The target was a cupin domain-containing protein from Bacteroidales: MLSRLFVLNVANLCSCPFNENILKTNNEKAINLKSRKMTKIKIVVHKKDALKKVFKGVSLDSLAIGEKSMVAKMNYVKGNFATTHQHPHEQCGYVISGEYRLKVEIPEENIDILLHAGDSYAIPGNTPHSFEVIEGGEVVDVFTPQREDYL

The starting design was a minibinder of 67 residues: MSEVAKRAIEIYNRFMELYDSPGPEANALALALHRINHELKDEGGPENLAIAQAILEILYEYQGEPI

Predicted complex (target, then binder):
Amino acid sequence: MLSRLFVLNVANLCSCPFNENILKTNNEKAINLKSRKMTKIKIVVHKKDALKKVFKGVSLDSLAIGEKSMVAKMNYVKGNFATTHQHPHEQCGYVISGEYRLKVEIPEENIDILLHAGDSYAIPGNTPHSFEVIEGGEVVDVFTPQREDYL
Amino acid sequence: MSEVAKRAIEIYNRFMELYDSPGPEANALALALHRINHELKDEGGPENLAIAQAILEILYEYQGEPI
């Protein structure tokens, strides 16, 4: 049985070990379970045919999936957030509606900005970022390469 | 220990009581942890940054790789 720390204190912060299962990424597992080659691309995905998923409490539509990129539409509600994380995929987004706080950590400076309808962003691969929903709405994200964990 | 660090530890401990009982209360505490991590990083210092890193790791495990 794994023992979990229910009380945080300064003396234990550096002694909390990663287990090997945490070190594996979902991307590595997704690549291993799936052929890395998509030989038949669906050129058009109509709204009614989008794959709908709930991922960690966030509703999303997986839309068009190309050879090198994919389009997803996020359906956010207030209180949704993604803590600071990174992934190898470049993420280019466009805000359809709502209000969001985007933080991006780059070597020159940390970005902390509010986004509204019509705003866009490009988060390079392996760049730490966080995202908080201030007012619910819809956002389109394009990932390059495809996010296998969304498929 | 700074005041922000003391508050962060209090929120963390309350969150960990609900970690295995997911729902609105656990999610609200997770959001509170996310927000106080910004304060810890803004204030800085080795103790605050160590606490912020520990909180980040727990939140990442709790949420997975969401977006």

The site centered on target residues F81 to H85, where a strand ran into a loop. Binder helix 2 lay against target F81 and reached the charged target residues K103, E105 and E132. Helix 3 followed target T83, T84 and H85, while the binder's C-terminal tail met target Y76, A82 and Y150. Helix 1 touched target R4 and L8.

All structures and binding effects described here were computed, and none were measured. Each step altered the current lead, meaning the best design up to that point.

## Step 1: L31->F

Binder L31, in helix 2, rested against target F81 and E132. Its substitution by phenylalanine was disfavored by the calculation. The variant could not be placed reliably, so its contacts were unknown. A rigid aromatic ring may have fitted poorly in a space that accommodated leucine.

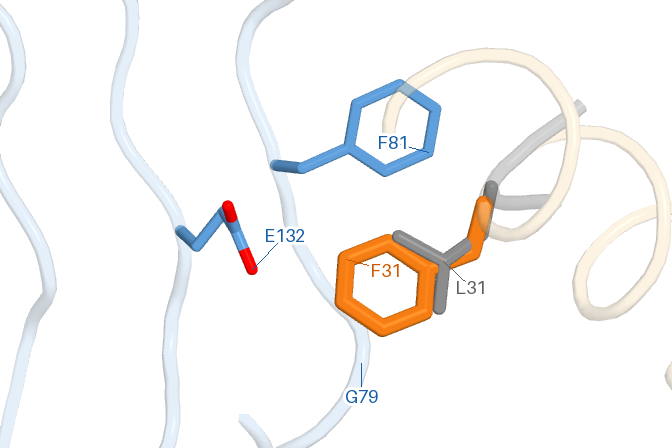
L31->F near target G79, F81 and E132, with the old side chain in gray, the new one in orange and target residues in blue. Only one of the repeated predictions is pictured each time, with dashes for its possible hydrogen bonds; a bond that most other predictions lack is treated as absent in the text.

## Step 2: L31->I + L59->V

Two binder leucines became beta-branched residues: L31, which touched target F81 and E132, and L59 in helix 3, which touched target T83. The pair scored below the current lead and gave no dependable pose. Branching next to the backbone changes packing and tends to suit helices less well, but neither substitution could be blamed individually.

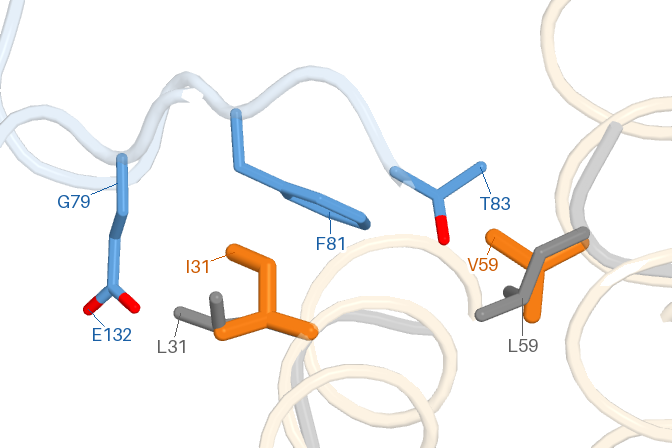
L31->I + L59->V, overlaid on the earlier pose, with target G79, F81, T83 and E132.

## Step 3: A30->V

The methyl group of binder A30, in helix 2, lay against target F81. Valine here was inferior by the score, and the binder's placement became uncertain. The larger side chain probably crowded a spot where the helix approached the target ring closely.

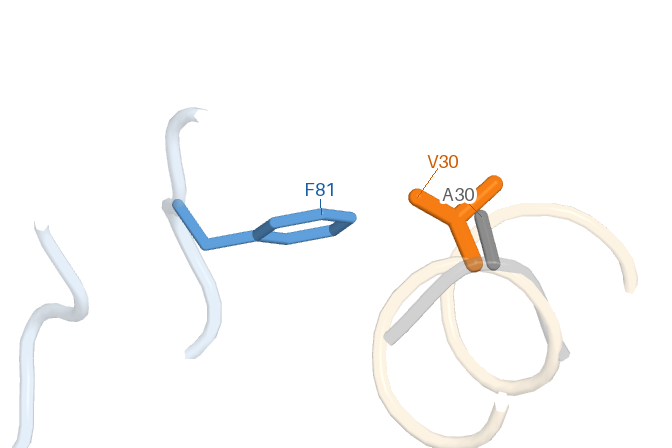
A30->V beside target F81, with the variant superimposed on the earlier pose.

## Step 4: E57->F

Binder E57, in helix 3, had no consistent contact with the target. With phenylalanine in its place, the design scored about level with the current lead and was not kept. The ring found no steady partner either, which likely explained the indifference. Elsewhere, binder H34 gained packing and a hydrogen bond with target T83, without evident benefit.

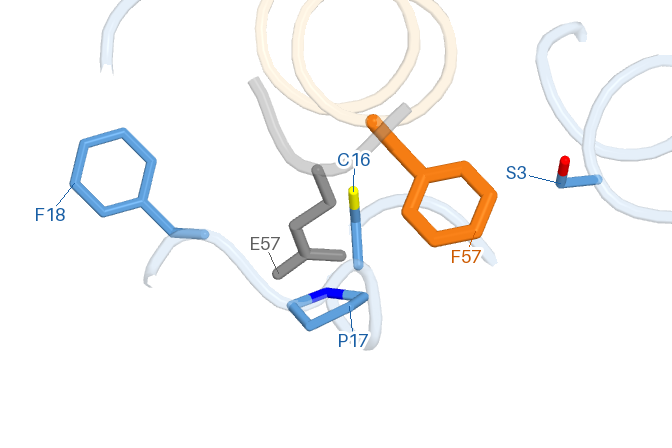
E57->F, shown with target S3, C16, P17 and F18.

## Step 5: E47->P

Proline replaced binder E47, which touched target V10 from the beginning of helix 3. The calculation had no clear preference, so E47 stayed. The V10 contact disappeared, the binder shifted, and its L59 reached target F81. Proline is often tolerated in the first turn of a helix, and the V10 contact appeared dispensable.

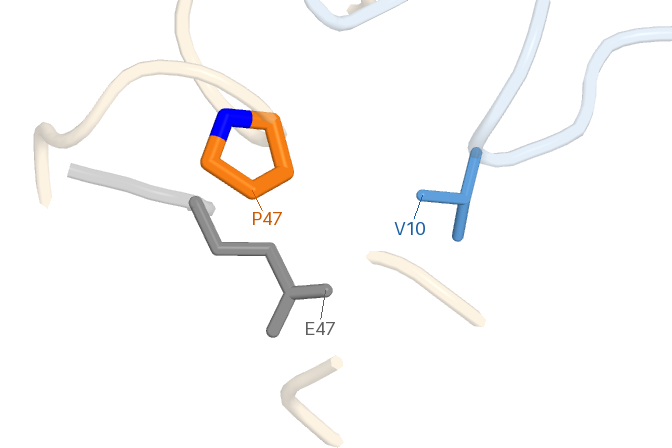
E47->P and target V10.

## Step 6: Y60->R + I67->F

Binder Y60, in helix 3, leaned on target H85. The terminal I67 touched target Y76 and A82, and its backbone hydrogen-bonded to target H85 and H87. The double substitution was favored by the calculation and became the current lead.

R60 formed a hydrogen bond to the backbone of target T84. F67 nestled among target V58, M74, Y76, F81, A82 and Y150, keeping the backbone bond to H85 but not to H87. Binder P66 lost its backbone bond to target Y150. Either the new polar anchor or the broader hydrophobic packing could have helped, and this step did not separate them.

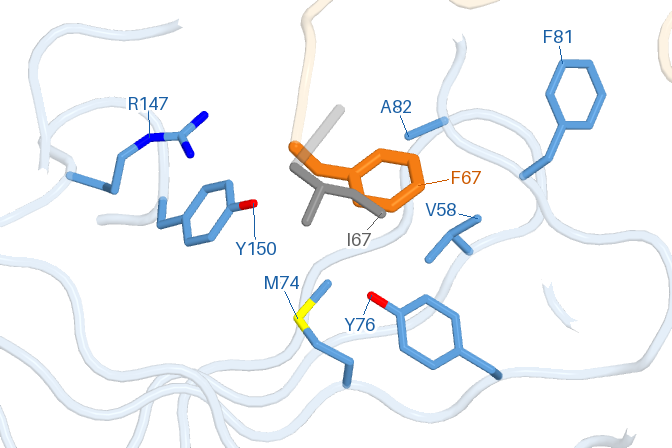
I67->F among target V58, M74, Y76, F81, A82, R147 and Y150.

## Step 7: L31->Q

Binder L31, the neighbor of target F81 and E132, was changed to the similarly sized but polar glutamine. This variant scored far below the current lead, and no trustworthy pose emerged. Together with the phenylalanine result, this suggested that the position needed both the nonpolar surface and the shape of leucine.

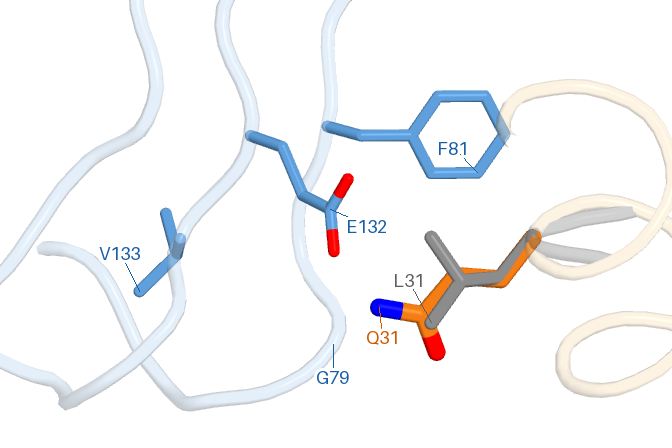
L31->Q, placed on the earlier pose, with target G79, F81, E132 and V133.

## Step 8: F67->Q

Glutamine replaced binder F67, which lay in the hydrophobic patch around target M74, Y76 and Y150 and bonded through its backbone to target H85. The score was essentially unchanged, and F67 was retained.

Q67 held no steady contact and the binder moved, with its L31 gaining target G79 and its P66 losing a backbone bond to target R147. Since so much packing vanished at no clear cost, the ring probably contributed less than its contacts implied.

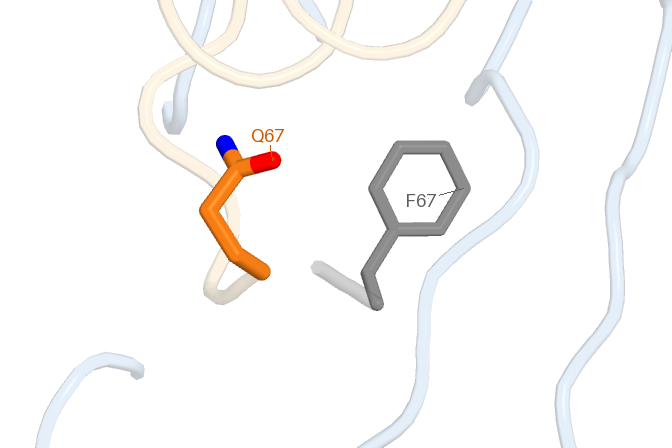
F67->Q, with the old binder overlaid on the new pose and no target residue near enough to draw.

## Step 9: L56->A

Binder L56, in helix 3, covered target T84. Trimming it to alanine was disfavored by the calculation. A56 only grazed target T83, and in the altered pose binder R60 touched target T83 and binder E65 touched target F55. These additions apparently did not make up for the leucine's packing against the threonine.

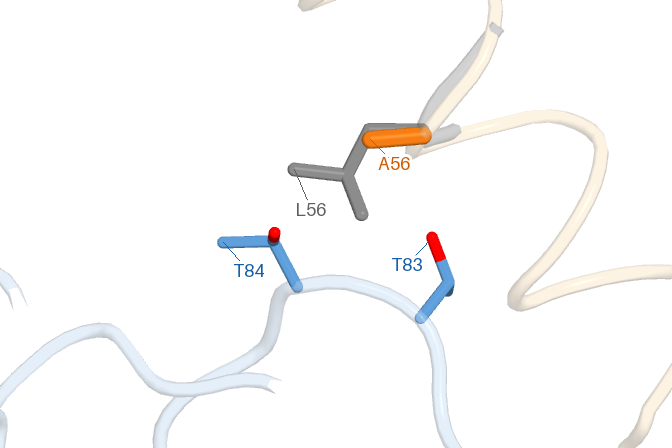
L56->A near target T83 and T84, with the old binder fitted onto the new pose.

## Step 10: P66->L

In the binder's tail, P66 sat against target H85 and made a backbone hydrogen bond to target R147. Leucine scored above proline and was carried forward.

L66 kept both interactions and added a backbone bond to target Y150. Binder L31 also gained target G79, and binder E65 gained target F55. Removing the proline ring frees the backbone and restores its amide hydrogen, which may have let the tail settle more comfortably.

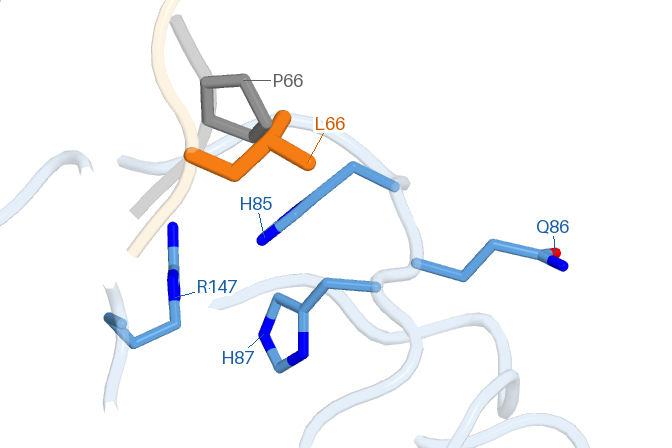
P66->L alongside target H85, Q86, H87 and R147.

## Step 11: K41->R

Binder K41, in helix 2, had begun in a salt bridge with target E105, but by now only brushed that residue and target T84. Arginine was neither favored nor disfavored, and lysine remained.

R41 found no lasting partner. As the pose shifted, binder H34 gained target T83, while the tail lost interactions with target F55, F81 and Y150. Position 41 seemed peripheral, though the contacts did not explain why the tail's losses cost so little.

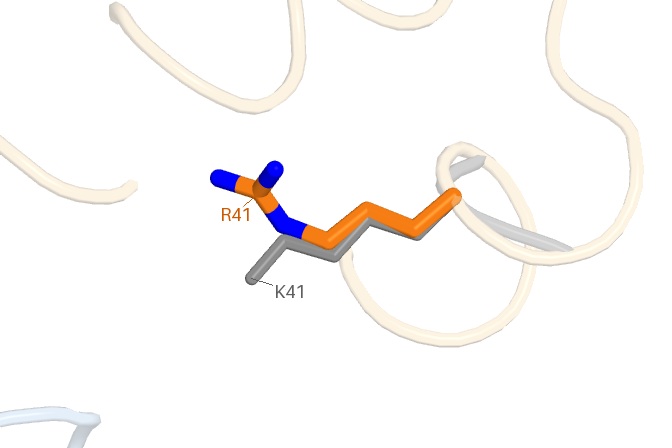
K41->R, with the old binder superimposed on the new pose and no target residue within drawing range.

## Step 12: H38->F

Binder H38, in helix 2, both hydrogen-bonded to target K103 and packed against it. The phenylalanine variant was superior by the score and became the current lead.

F38 kept the packing without the hydrogen bond. Binder H34 gained target T83, whereas binder R35 lost packing with target E132, and the tail lost its E65 contact with target F55 and its L66 bond to target Y150. Lysine has a long hydrocarbon stem, and a nonpolar ring plausibly suited that surface better than histidine did.

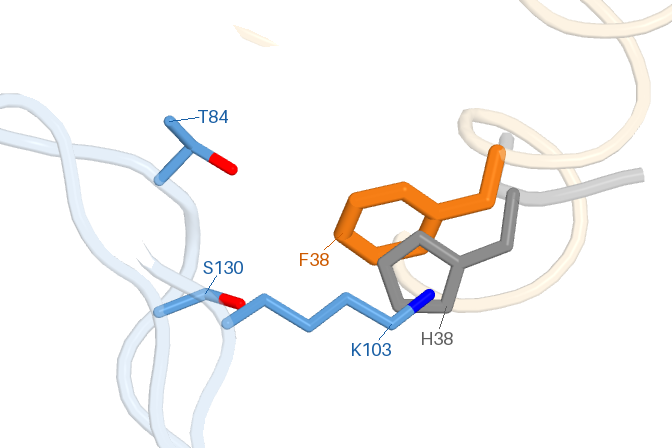
H38->F with target T84, K103 and S130.

## Step 13: Q63->D

From helix 3, binder Q63 hydrogen-bonded to the backbone of target F81 and T83 and also lay against F81. Aspartate scored below the current lead. Only the T83 bond survived, and the binder was displaced. Aspartate is shorter and lacks glutamine's hydrogen-bond donor, so it probably could not bridge the same backbone groups.

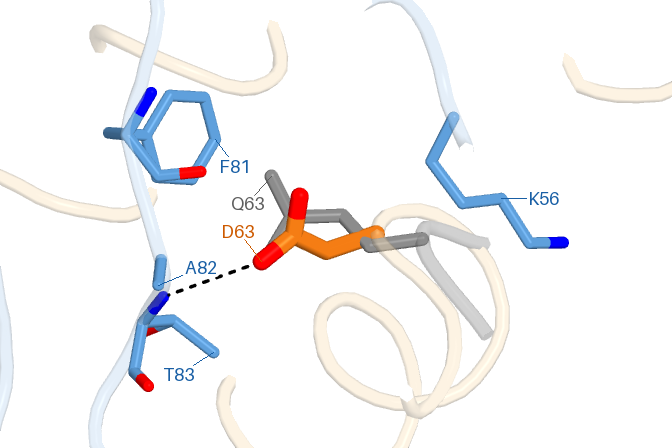
Q63->D near target K56, F81, A82 and T83, with the old binder laid over the new pose.

## Step 14: F38->Y

This substitution added a hydroxyl to binder F38, the ring resting on target K103. The calculation disfavored it, although Y38 kept that packing and formed hydrogen bonds to target T84 and S130. Those bonds may not have repaid the cost of taking the hydroxyl out of water. Histidine and tyrosine had now both scored below the purely nonpolar ring.

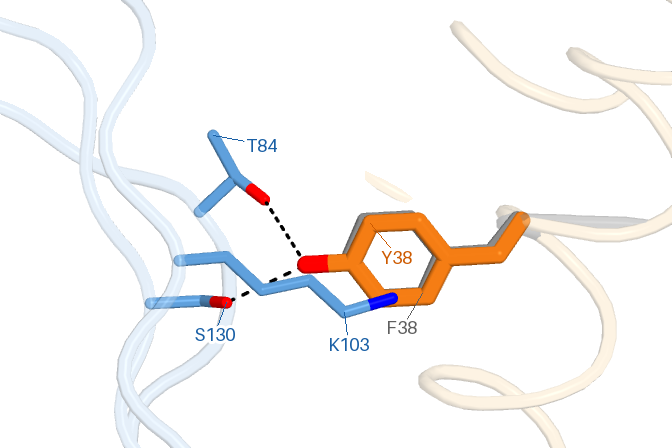
F38->Y with target T84, K103 and S130, the old binder aligned to the new pose.

## Step 15: Q63->Y + E65->F

Binder Q63 bridged the backbone of target F81 and T83, while E65 in the tail only skimmed target R147 and D149. Making both aromatic gave a design that was inferior by the score.

Y63 touched target G57, and F65 lodged among target F55, V58, S59, L60, M74 and Y150. The repositioned binder gained contacts with target K56 and K78, but helix 2 lost its hold on target E132 and K103, including the R35 salt bridge. New packing seemingly did not compensate for the lost anchors, though the effects of the two substitutions could not be separated.

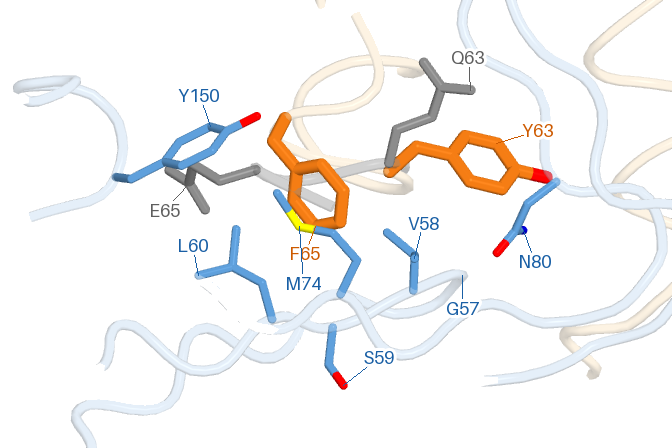
Q63->Y + E65->F near target G57, V58, M74 and Y150, with the old binder overlaid on the new pose.

## Step 16: N13->E

Binder N13, in helix 1, made no persistent contact with the target. Glutamate scored on a par with it and was not adopted. E13 was equally unengaged, so the added charge probably lay too far from the interface to matter.

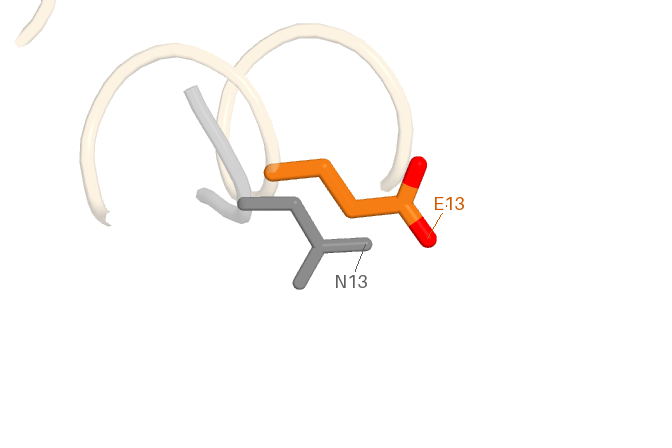
N13->E, with no target residue close enough to show.

## Step 17: F67->L

In the current lead, binder F67 no longer showed its earlier packing and made only glancing contact with target F55, D149 and Y150. Leucine was strongly favored by the calculation and was kept.

L67 settled against target A82 and H85, with a backbone hydrogen bond to target R147. Binder E65 regained target F55, and binder L66 recovered its backbone bond to target Y150. Leucine may have seated the whole tail better than either bulky phenylalanine or polar glutamine.

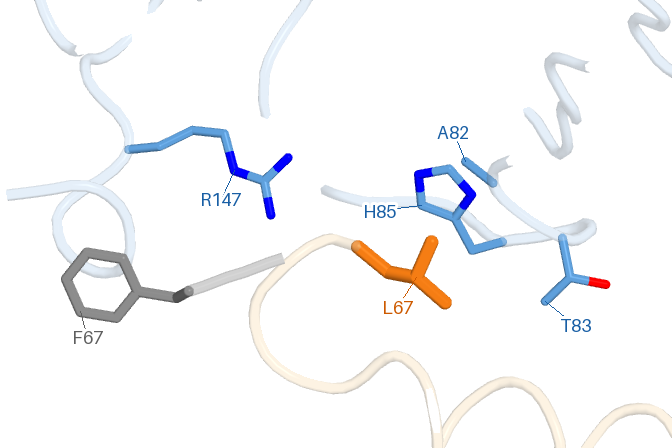
F67->L with target A82, T83, H85 and R147, the old binder superimposed on the new pose.

## The resulting design

The best design carried H38->F + Y60->R + P66->L + I67->L and scored far above the start, with a confidently predicted interface.

Its sequence was: MSEVAKRAIEIYNRFMELYDSPGPEANALALALHRINFELKDEGGPENLAIAQAILEILREYQGELL

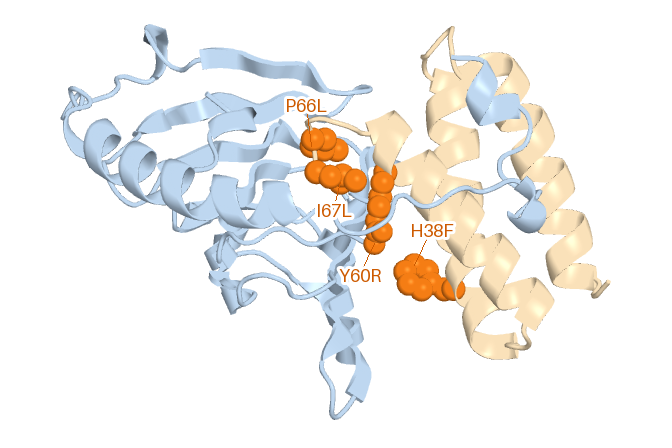
The whole final complex, with the target in pale blue, the binder in pale orange and side chains differing from the start as orange spheres.

## What the predictions favored

On binder helix 2, the predictions favored a close nonpolar fit around target F81, with a small residue at 30 and leucine at 31. Position 38 did best with a nonpolar ring against target K103. In the final model, binder H34 also hydrogen-bonded to target T83 and binder R35 formed a salt bridge with target E132, although neither was varied.

On helix 3, the preferred pattern was leucine at 56 against target T84 and glutamine at 63 bonding to the target backbone. Binder L59 packed against target T83 and R60 bonded to the backbone of target T84, but neither was tested alone. The tail did best with leucines at 66 and 67. In the final model the former touched target F55 and V58 and the latter target A82 and H85, while their backbones bonded to target Y150 and R147, respectively.

The substitutions tried at binder positions 13, 41, 47 and 57 made little difference. The predictions argued against extra bulk at 30, an aromatic or polar residue at 31, a polar ring at 38, truncation at 56, and any loss of the backbone bridge made by glutamine at 63.